# Minibinder variants against a Chloroflexota DinB superfamily protein

The starting design is a 64-residue minibinder that lays its first and third helices against a largely helical face of its target, a DinB superfamily protein from a Chloroflexota bacterium. All structures and binding effects described here are computed, and none is measured.

Target sequence: MVIEARSSTADLDDARAKLVQSIVGLDDALLDEPGVVGDWSVRQALAHLLAWDAWGVAALVALERGQEFAQPDDDQMNLDWHARTRSLSGETLQRQLRTSRAEMVSLLAGMSDEERAQARYELGGHSMSPDKFIDGFIDHDTEHASEIRAWRKARGHA

Starting design: MDDLYKLLREYGGNPKAFAEALRKQRKRIRKNNEDVQLFDDLVYIVLKSYYGPDDFKYILERFR

Backbone model:
Amino acid sequence: MVIEARSSTADLDDARAKLVQSIVGLDDALLDEPGVVGDWSVRQALAHLLAWDAWGVAALVALERGQEFAQPDDDQMNLDWHARTRSLSGETLQRQLRTSRAEMVSLLAGMSDEERAQARYELGGHSMSPDKFIDGFIDHDTEHASEIRAWRKARGHA
Amino acid sequence: MDDLYKLLREYGGNPKAFAEALRKQRKRIRKNNEDVQLFDDLVYIVLKSYYGPDDFKYILERFR
């Protein structure tokens, strides 16, 4: 049997730190420039990540309580969320991103290795473990941080 | 302890207590309209994700 490397809560913290670092020095006007993540501005991408974190924390709390968690399959909610969060300051978004990630890490640190491997969510018709769930959040942060850094380089930002 | 996620963790099993705790937290952040708007939006996501329709409606109507 081959033992595959497992993502850790340290990897979640590292991904979030790199995301936050990617936006250091951006003023509010630069946060609103479109086309950084697909058609989105940095502000929209950060708000989207914050919504993911809020949803993810709710999922982990449900799991901690032994409750079923049915992921809403509602693209309209995602569109409404972007419209509602467009004016948020970078400072507010960063503070909230740190808060939600810290709670996610706290919930995962309370799980045994067995719980992380065996518990299951139903997400988009797929059953997945907390470990696989974590990979999604790490990948999501990493991808958007890379897109932000590439945009800054193309614009000549430091 | 007073942020949204800790309140869900502590009170989520009791919709009435959670609504009350959310309302108290909301009052503490009212100095900044941006922070209140964000709080309300995150509460919406959490409620829609965590609860069935009856508890969702109950809390949503009472936390502000």
């Amino acid at each position: 049997m081959v033992i595959e490397a497992r993502s850790s809560t340290a990897d979640l913290d590292d991904a979030r730190a790199k995301l936050v670092q990617s936006i250091v020095g951006l003023d509010d006007a630069l946060l609103d420039e479109p086309g950084v993540v697909g058609d989105w501005s940095v502000r929209q991408a950060l708000a989207h990540l914050l919504a993911w974190d809020a949803w993810g924390v709710a999922a982990l709390v449900a799991l901690e309580r032994g409750q079923e968690f049915a992921q809403p399959d509602d693209d309209q909610m995602n569109l409404d969320w972007h419209a509602r969060t467009r004016s948020l300051s970078g400072e507010t978004l960063q503070r909230q991103l740190r808060t939600s990630r810290a709670e996610m890490v706290s919930l995962l640190a309370g799980m045994s290795d067995e719980e992380r491997a065996q518990a299951r969510y139903e997400l988009g018709g797929h059953s997945m473990s907390p470990d696989k769930f974590i990979d999604g959040f790490i990948d999501h942060d990493t991808e958007h941080a890379s897109e932000i850094r590439a945009w800054r380089k193309a614009r000549g930002h430091a | 302890m007073d942020d949204l996620y800790k309140l869900l963790r502590e009170y989520g099993g009791n919709p009435k207590a959670f609504a009350e705790a959310l309302r108290k937290q909301r009052k503490r952040i009212r100095k900044n309209n941006e922070d209140v708007q964000l709080f309300d939006d995150l509460v919406y996501i959490v409620l829609k994700s965590y609860y069935g329709p009856d508890d969702f409606k109950y809390i949503l109507e009472r936390f502000r």

The binder's first helix covers target Ala54, Val57, Ala58 and Val61 and forms salt bridges to target Glu64 and Glu103. Its third helix runs from target Leu88 and Thr92, past Trp81, to the loop around Gln67. Each variant is compared with the parent sequence, the best design up to that point. Edited residues always belong to the binder.

1. Lysine in place of Glu34 decreases the binder's predicted affinity. The glutamate lies against target Leu88 and hydrogen bonds to Thr92 and to Ser89, including its backbone. Lysine makes no lasting contact, probably because it cannot accept hydrogen bonds as a carboxylate does. Glu34 stays.

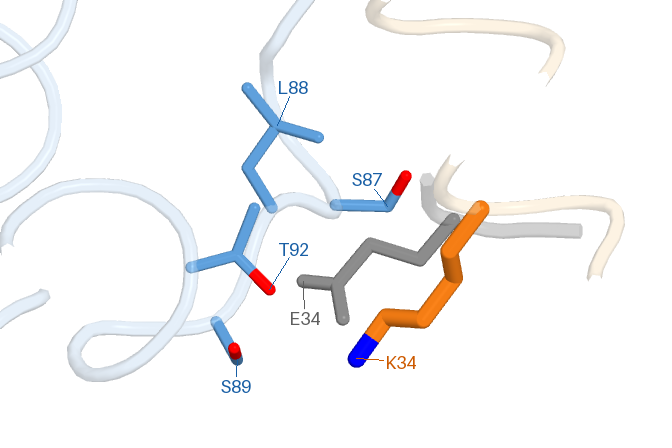
Lysine (orange) in place of Glu34 (gray), with target Ser87, Leu88, Ser89 and Thr92 in blue. Only one of the repeated predictions is pictured each time, with dashes for its possible hydrogen bonds; the discussion ignores those that don't recur across predictions.

2. With arginine in place of Ile45, predicted engagement with the target fades sharply. Isoleucine sits among target Ala51, Ala54 and Trp81, whereas the variant has no reliable modelled placement. A long, charged side chain probably cannot be accommodated in this mostly nonpolar spot. The edit is dropped.

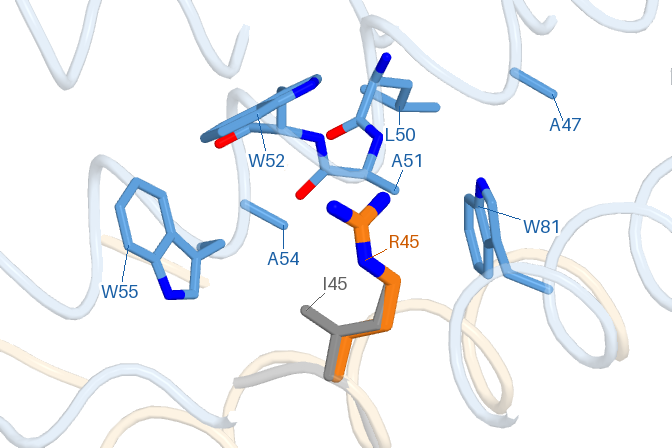
Arginine in place of Ile45, overlaid on the parent's pose near target Ala51, Ala54 and Trp81.

3. Arginine in place of Leu8 is predicted to make the design bind far worse. Leucine covers target Ala58 and Val61, small nonpolar residues that offer a charge no partner. That mismatch may be why the variant finds no dependable position on the target. Leu8 stays.

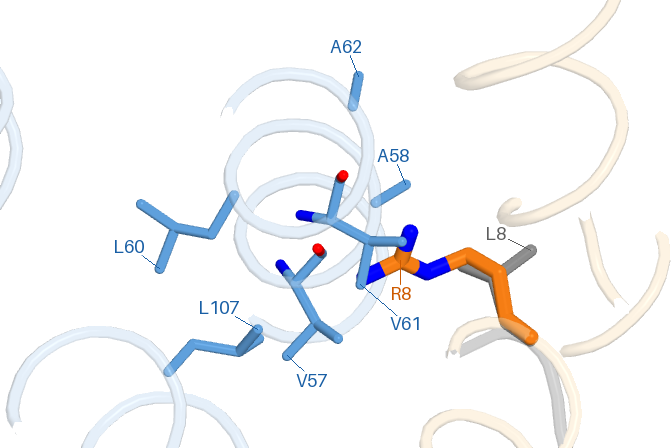
Arginine in place of Leu8, overlaid on the parent's pose near target Val57, Ala58 and Val61.

4. With alanine in place of Arg9, the modelled interface becomes much weaker. Arginine forms salt bridges with target Glu64 and Glu103, hydrogen bonds to Ser106, touches Leu107 and makes a backbone hydrogen bond to Arg65. The variant cannot be placed with confidence, plausibly because alanine has neither the reach nor the charge to tie these residues together. Arg9 stays.

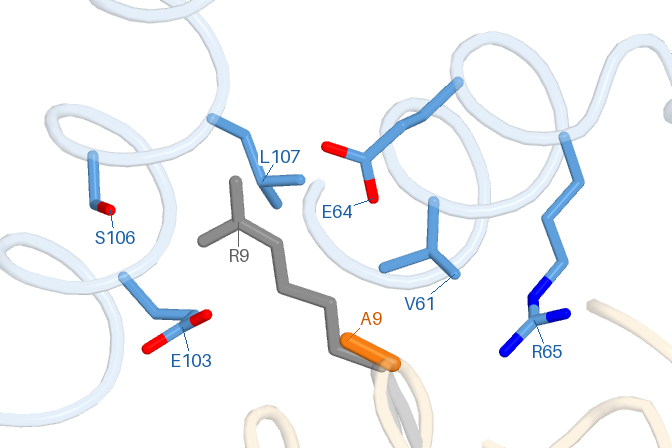
Alanine in place of Arg9, overlaid on the parent's pose near target Glu64, Arg65, Glu103 and Ser106.

5. Phenylalanine in place of Tyr5 is predicted to destabilize binding. The ring still meets target Ala54, Val57, Ser100 and Glu103 but loses Thr99, while binder Arg9 gains contact with target Val61. Only a hydroxyl is removed, which suggests that tyrosine's polar tip suits this partly polar site. The edit is dropped.

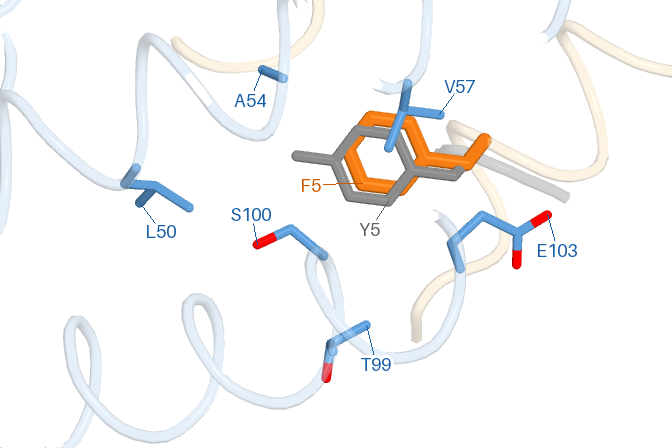
Phenylalanine in place of Tyr5, with target Ala54, Val57, Thr99, Ser100 and Glu103.

6. The predicted affinity with proline in place of Tyr50 trails far behind that of the parent sequence. Tyrosine spreads over target Ala58, Val61 and Ala62 and hydrogen bonds to Arg65 and Gln67. Proline removes that broad ring and may also distort the helix, and no trustworthy pose emerges. Tyr50 stays.

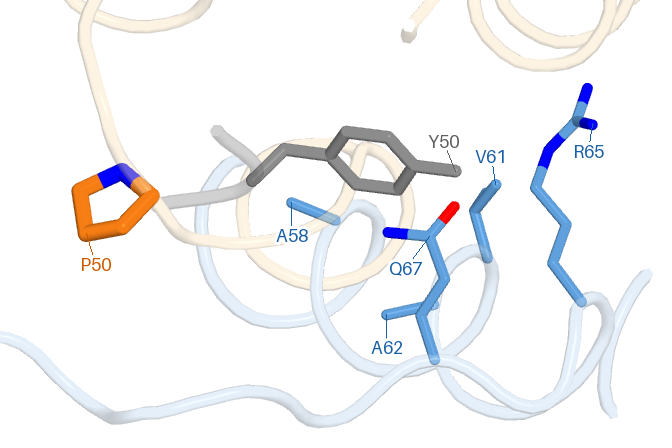
Proline in place of Tyr50, overlaid on the parent's pose near target Val61, Ala62, Arg65 and Gln67.

7. Glutamate in place of Asp35 increases predicted affinity. Both acids form a salt bridge with target Arg95, but the longer one may let the third helix settle more comfortably. Binder Arg9, Leu38 and Val46 gain contact with target Val61, Trp81 and Ala54 respectively, although binder Tyr50 loses a hydrogen bond to target Gln67. Glu35 enters the parent sequence.

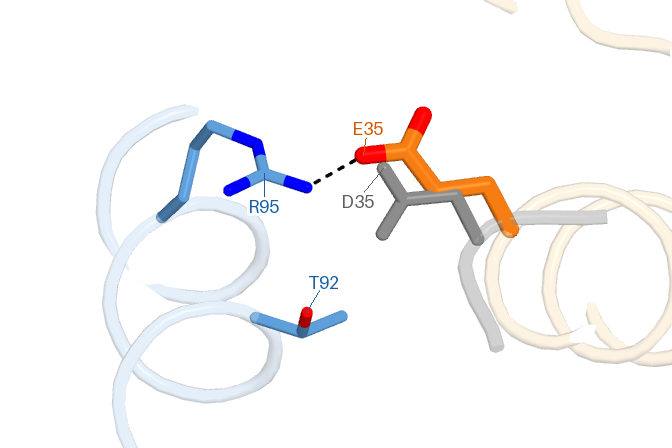
Glutamate in place of Asp35, with target Thr92 and Arg95.

8. With alanine in place of Ser49, engagement with the target likely intensifies. In the current parent, serine rests against target Trp55 and shares a backbone-to-backbone hydrogen bond with Ala70. Alanine does the same, so the contacts do not explain the gain. Its helix preference and nonpolar methyl group are possible reasons. Ala49 is carried forward.

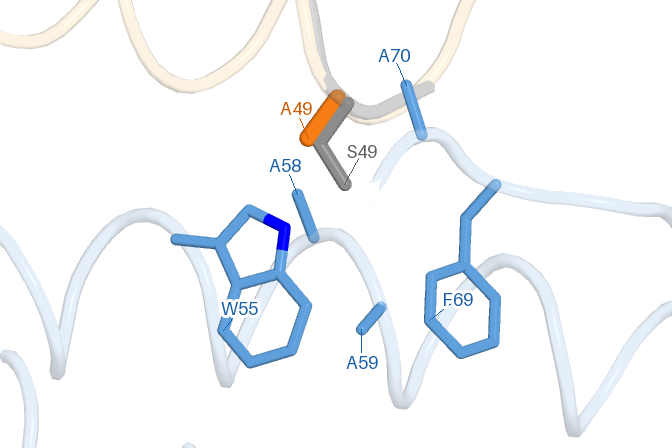
Alanine in place of Ser49, with target Trp55, Phe69 and Ala70.

9. Alanine in place of Arg30 is predicted to make the design bind far worse. Neither residue, on the second helix, keeps contact with the target, and elsewhere binder Tyr50 merely changes how it hydrogen bonds to target Gln67. The contacts leave the loss unexplained, though arginine might support the binder's own fold. Arg30 stays.

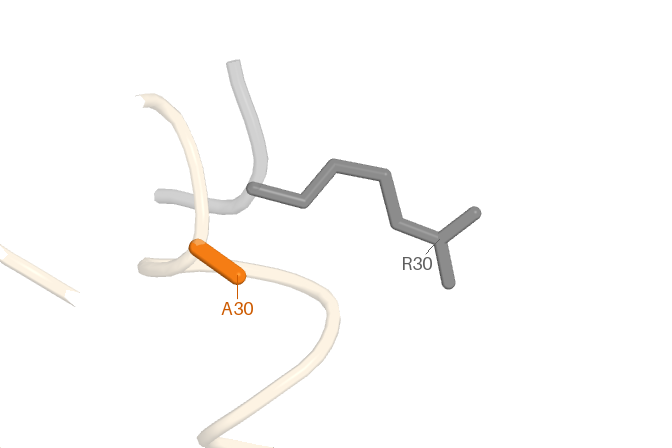
Alanine in place of Arg30, with no target residue near enough to draw.

10. With asparagine in place of Asp3, leucine in place of Gln25, valine in place of Asp41 and threonine in place of Ile45, the modelled interface becomes stronger. Asn3 replaces a like-charge encounter with target Glu103 by a hydrogen bond. Val41 meets target Trp81 and Arg84 as aspartate does, but with a nonpolar surface. Thr45 trades isoleucine's broad nonpolar contacts for a hydrogen bond to target Trp81, and position 25 remains off the interface.

Elsewhere, binder Gln37 gains a hydrogen bond to the backbone of target Arg84, while binder Arg9 lets go of target Glu103 and Ser106. No single edit can be credited, and all four are carried forward.

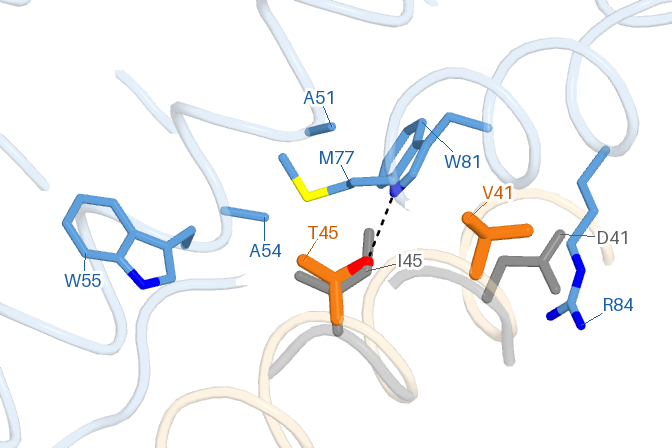
Threonine in place of Ile45 and valine in place of Asp41, with target Ala54, Trp55, Trp81 and Arg84.

11. Lysine in place of Gln37 is predicted to be roughly neutral for binding. It keeps the contact with target Leu88 but loses the hydrogen bond to the Arg84 backbone, and binder Glu34 lies less closely against target Thr92. That hydrogen bond therefore seems to contribute little. The parent sequence keeps Gln37.

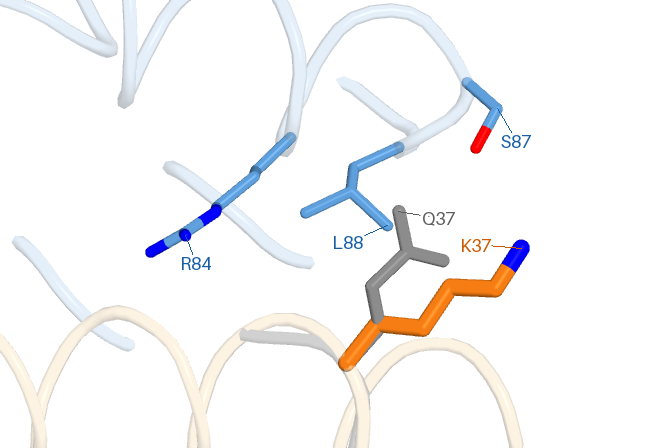
Lysine in place of Gln37, with target Arg84, Ser87 and Leu88.

12. The predicted affinity with arginine in place of Tyr5 falls below that of the parent sequence. Arginine gains a salt bridge to target Glu103 and touches Leu107, but leaves Ala54, Thr99 and Ser100. Binder Asn3 also loses its hold on target Thr99 and Glu103. The new charge pair apparently cannot make up for the ring's fit, and Tyr5 stays.

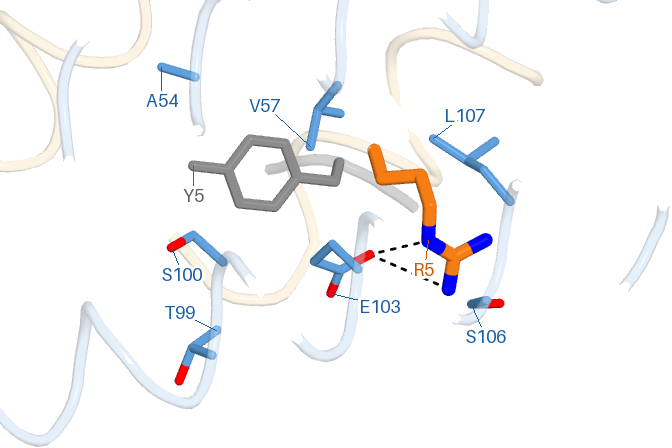
Arginine in place of Tyr5, with target Val57, Thr99, Glu103 and Leu107.

13. Phenylalanine in place of Leu42 lowers predicted affinity. Leucine fits among target Leu50, Trp81 and Gln96, whereas phenylalanine meets only Ala54. New polar contacts appear elsewhere, but binder Asn3 again loses its partners. The rigid ring probably has the wrong shape for the space leucine fills. Leu42 stays.

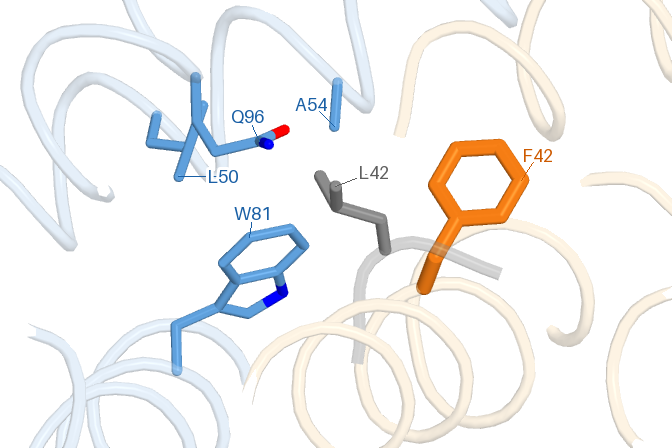
Phenylalanine in place of Leu42, with target Leu50, Ala54, Trp81 and Gln96.

14. With tryptophan in place of Tyr5, phenylalanine in place of Leu8, asparagine in place of Arg9 and isoleucine in place of Leu38, engagement likely fades. Trp5 keeps tyrosine's partners, and Phe8 adds target Val57. Asn9 gives up target Glu64, Arg65 and Leu107 and only grazes Glu103, while Ile38 loses target Leu93. The shortened residue 9 is a plausible cause, given the alanine result there, but it is not isolated. None of the edits is kept.

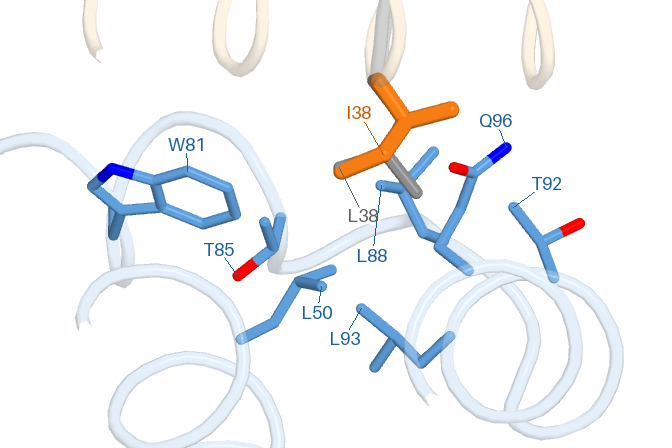
Isoleucine in place of Leu38, with target Leu50, Trp81, Leu88, Leu93 and Gln96.

15. Asparagine in place of Lys6 is predicted to make the design bind worse. Lysine forms a salt bridge with target Glu103, which the shorter, neutral asparagine scarcely reaches. Binder Arg9 picks up a salt bridge to that glutamate, but binder Asn3 loses its contacts. Lysine's length and charge together seem to suit this spot, and it stays.

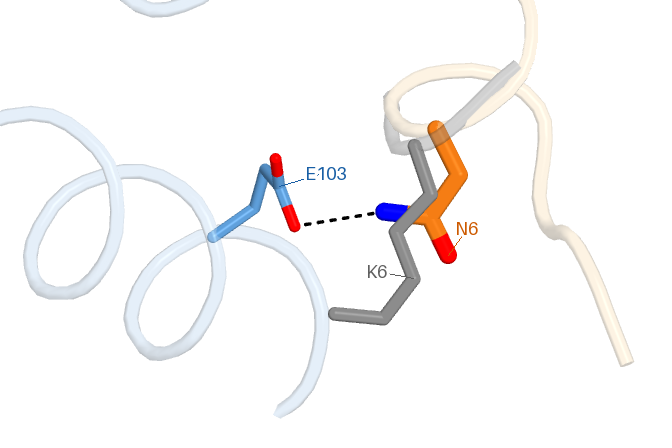
Asparagine in place of Lys6, with target Glu103.

16. With leucine in place of Asn3, tyrosine in place of Leu8, phenylalanine in place of Glu10 and tyrosine in place of Leu38, the modelled interface becomes much weaker. The variant has no reliable placement, so its contacts are unknown. Leu3 cannot make asparagine's side-chain hydrogen bond to target Glu103, and Glu10 is only marginally involved in the parent. The tyrosines may crowd sites that leucine fills, especially position 38 among target Leu50, Trp81, Leu88 and Leu93. All four edits are dropped.

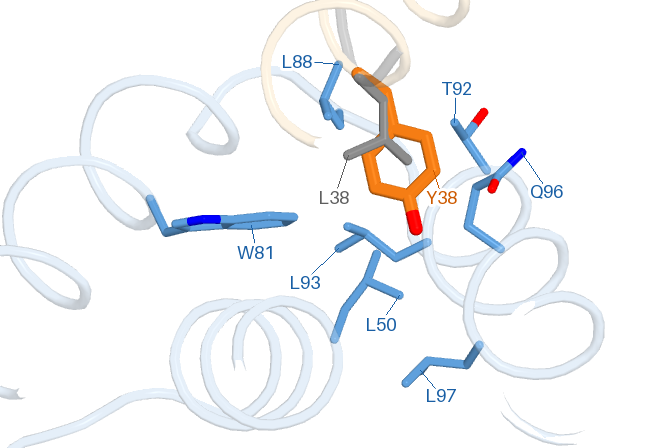
Tyrosine in place of Leu38, overlaid on the parent's pose near target Leu50, Trp81, Leu88 and Leu93.

17. Arginine in place of Lys6, glutamate in place of Gly13, glutamate in place of Leu42 and glycine in place of Ala49 are together predicted to be strongly destabilizing for binding. Arg6 loses target Glu103 despite keeping the positive charge. Glu13 gains a salt bridge to target Arg65 and a hydrogen bond to Gln67. Glu42 hydrogen bonds to target Gln96 but leaves Leu50, and Gly49 keeps the backbone bond to target Ala70 but loses Trp55. The new polar bonds probably cannot offset these losses and a charge in a nonpolar site. The parent sequence is unchanged.

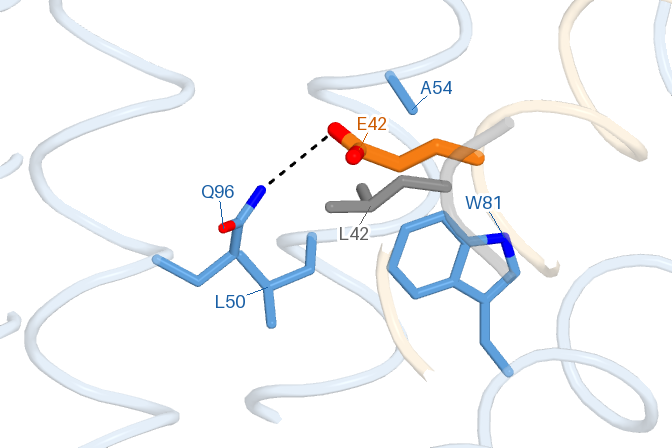
Glutamate in place of Leu42, with target Leu50, Ala54, Trp81 and Gln96.

18. The predicted affinity with glutamate in place of Leu8, leucine in place of Glu10, aspartate in place of Glu34 and methionine in place of Gln37 is far below that of the parent sequence. No dependable pose results. Glu8 would bring a charge to target Ala58 and Val61, as arginine does in variant 3, and Asp34 may be too short for target Ser89 and Thr92. Positions 10 and 37 seem less likely causes, but the effects cannot be separated. None is kept.

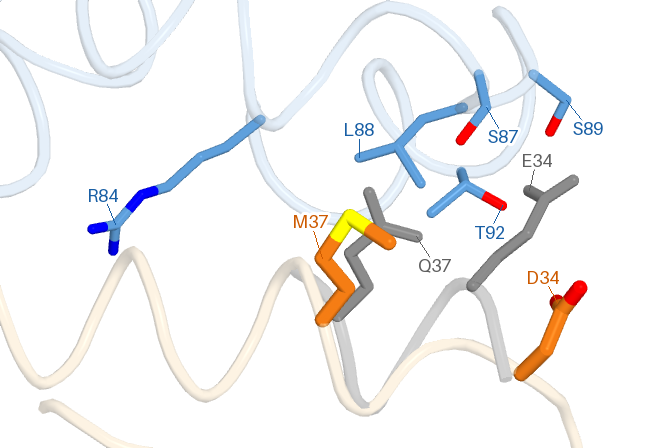
Aspartate in place of Glu34 and methionine in place of Gln37, overlaid on the parent's pose near target Arg84, Leu88, Ser89 and Thr92.

19. Aspartate in place of Glu35, alanine in place of Val41, serine in place of Ala49 and alanine in place of Tyr50 greatly decrease predicted affinity. Asp35 and Ala41 keep their target partners, while Ser49 loses target Trp55. Ala50 gives up target Val61, Ala62, Arg65 and Gln67 and only brushes Ala58 and Glu68. The missing ring probably matters, but the variant also reverses two earlier gains. The edits are dropped.

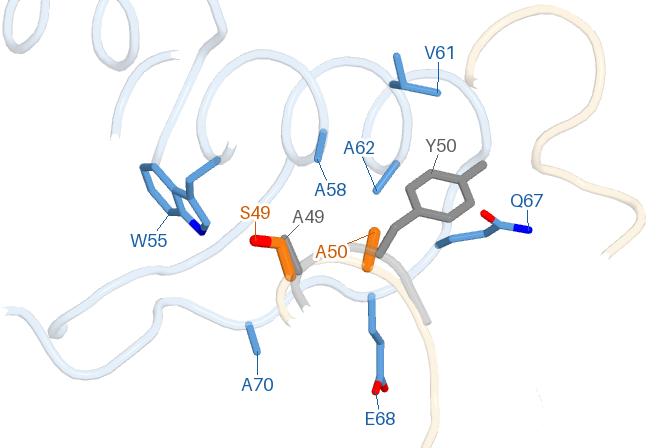
Alanine in place of Tyr50 and serine in place of Ala49, with target Trp55, Val61, Gln67 and Ala70.

The best design overall is variant 10, which carries Asn3, Leu25, Glu35, Val41, Thr45 and Ala49. It has a confidently modelled interface and is predicted to bind far better than the starting design.

Final design: MDNLYKLLREYGGNPKAFAEALRKLRKRIRKNNEEVQLFDVLVYTVLKAYYGPDDFKYILERFR

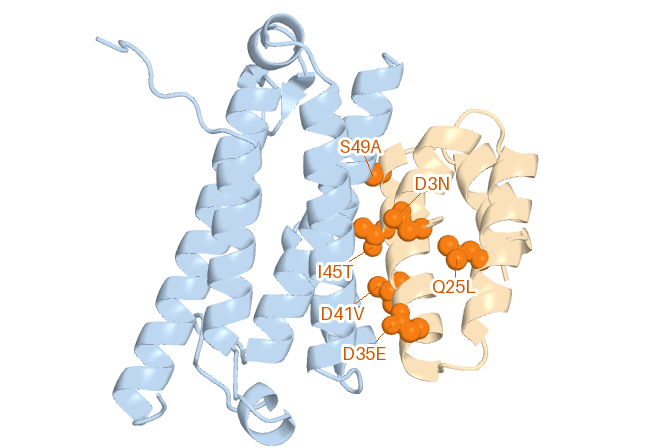
The final complex, with the target in pale blue, the binder in pale orange and side chains that differ from the start as orange spheres.

On the binder's first helix, the predictions favor tyrosine at position 5, leucine at 8 over target Ala58 and Val61, and long basic side chains facing the target's acids: Lys6 for Glu103 and Arg9 for Glu64. On the third helix they favor glutamates at 34 and 35, facing target Ser89, Thr92 and Arg95, and leucines at 38 and 42 against target Leu50 and Trp81. They also favor alanine at 49 beside target Trp55 and tyrosine at 50 to reach target Arg65 and Gln67. Asn3, Leu25, Val41 and Thr45 are supported only as a group, while position 37 accepts glutamine or lysine.

The predictions argue against charges at binder positions 8 and 45, a large ring at 42, proline at 50, and shortening Lys6 or Arg9. A new salt bridge does not appear to repay the loss of a well-fitted nonpolar contact. They also favor keeping binder Arg30, even though it makes no lasting contact with the target.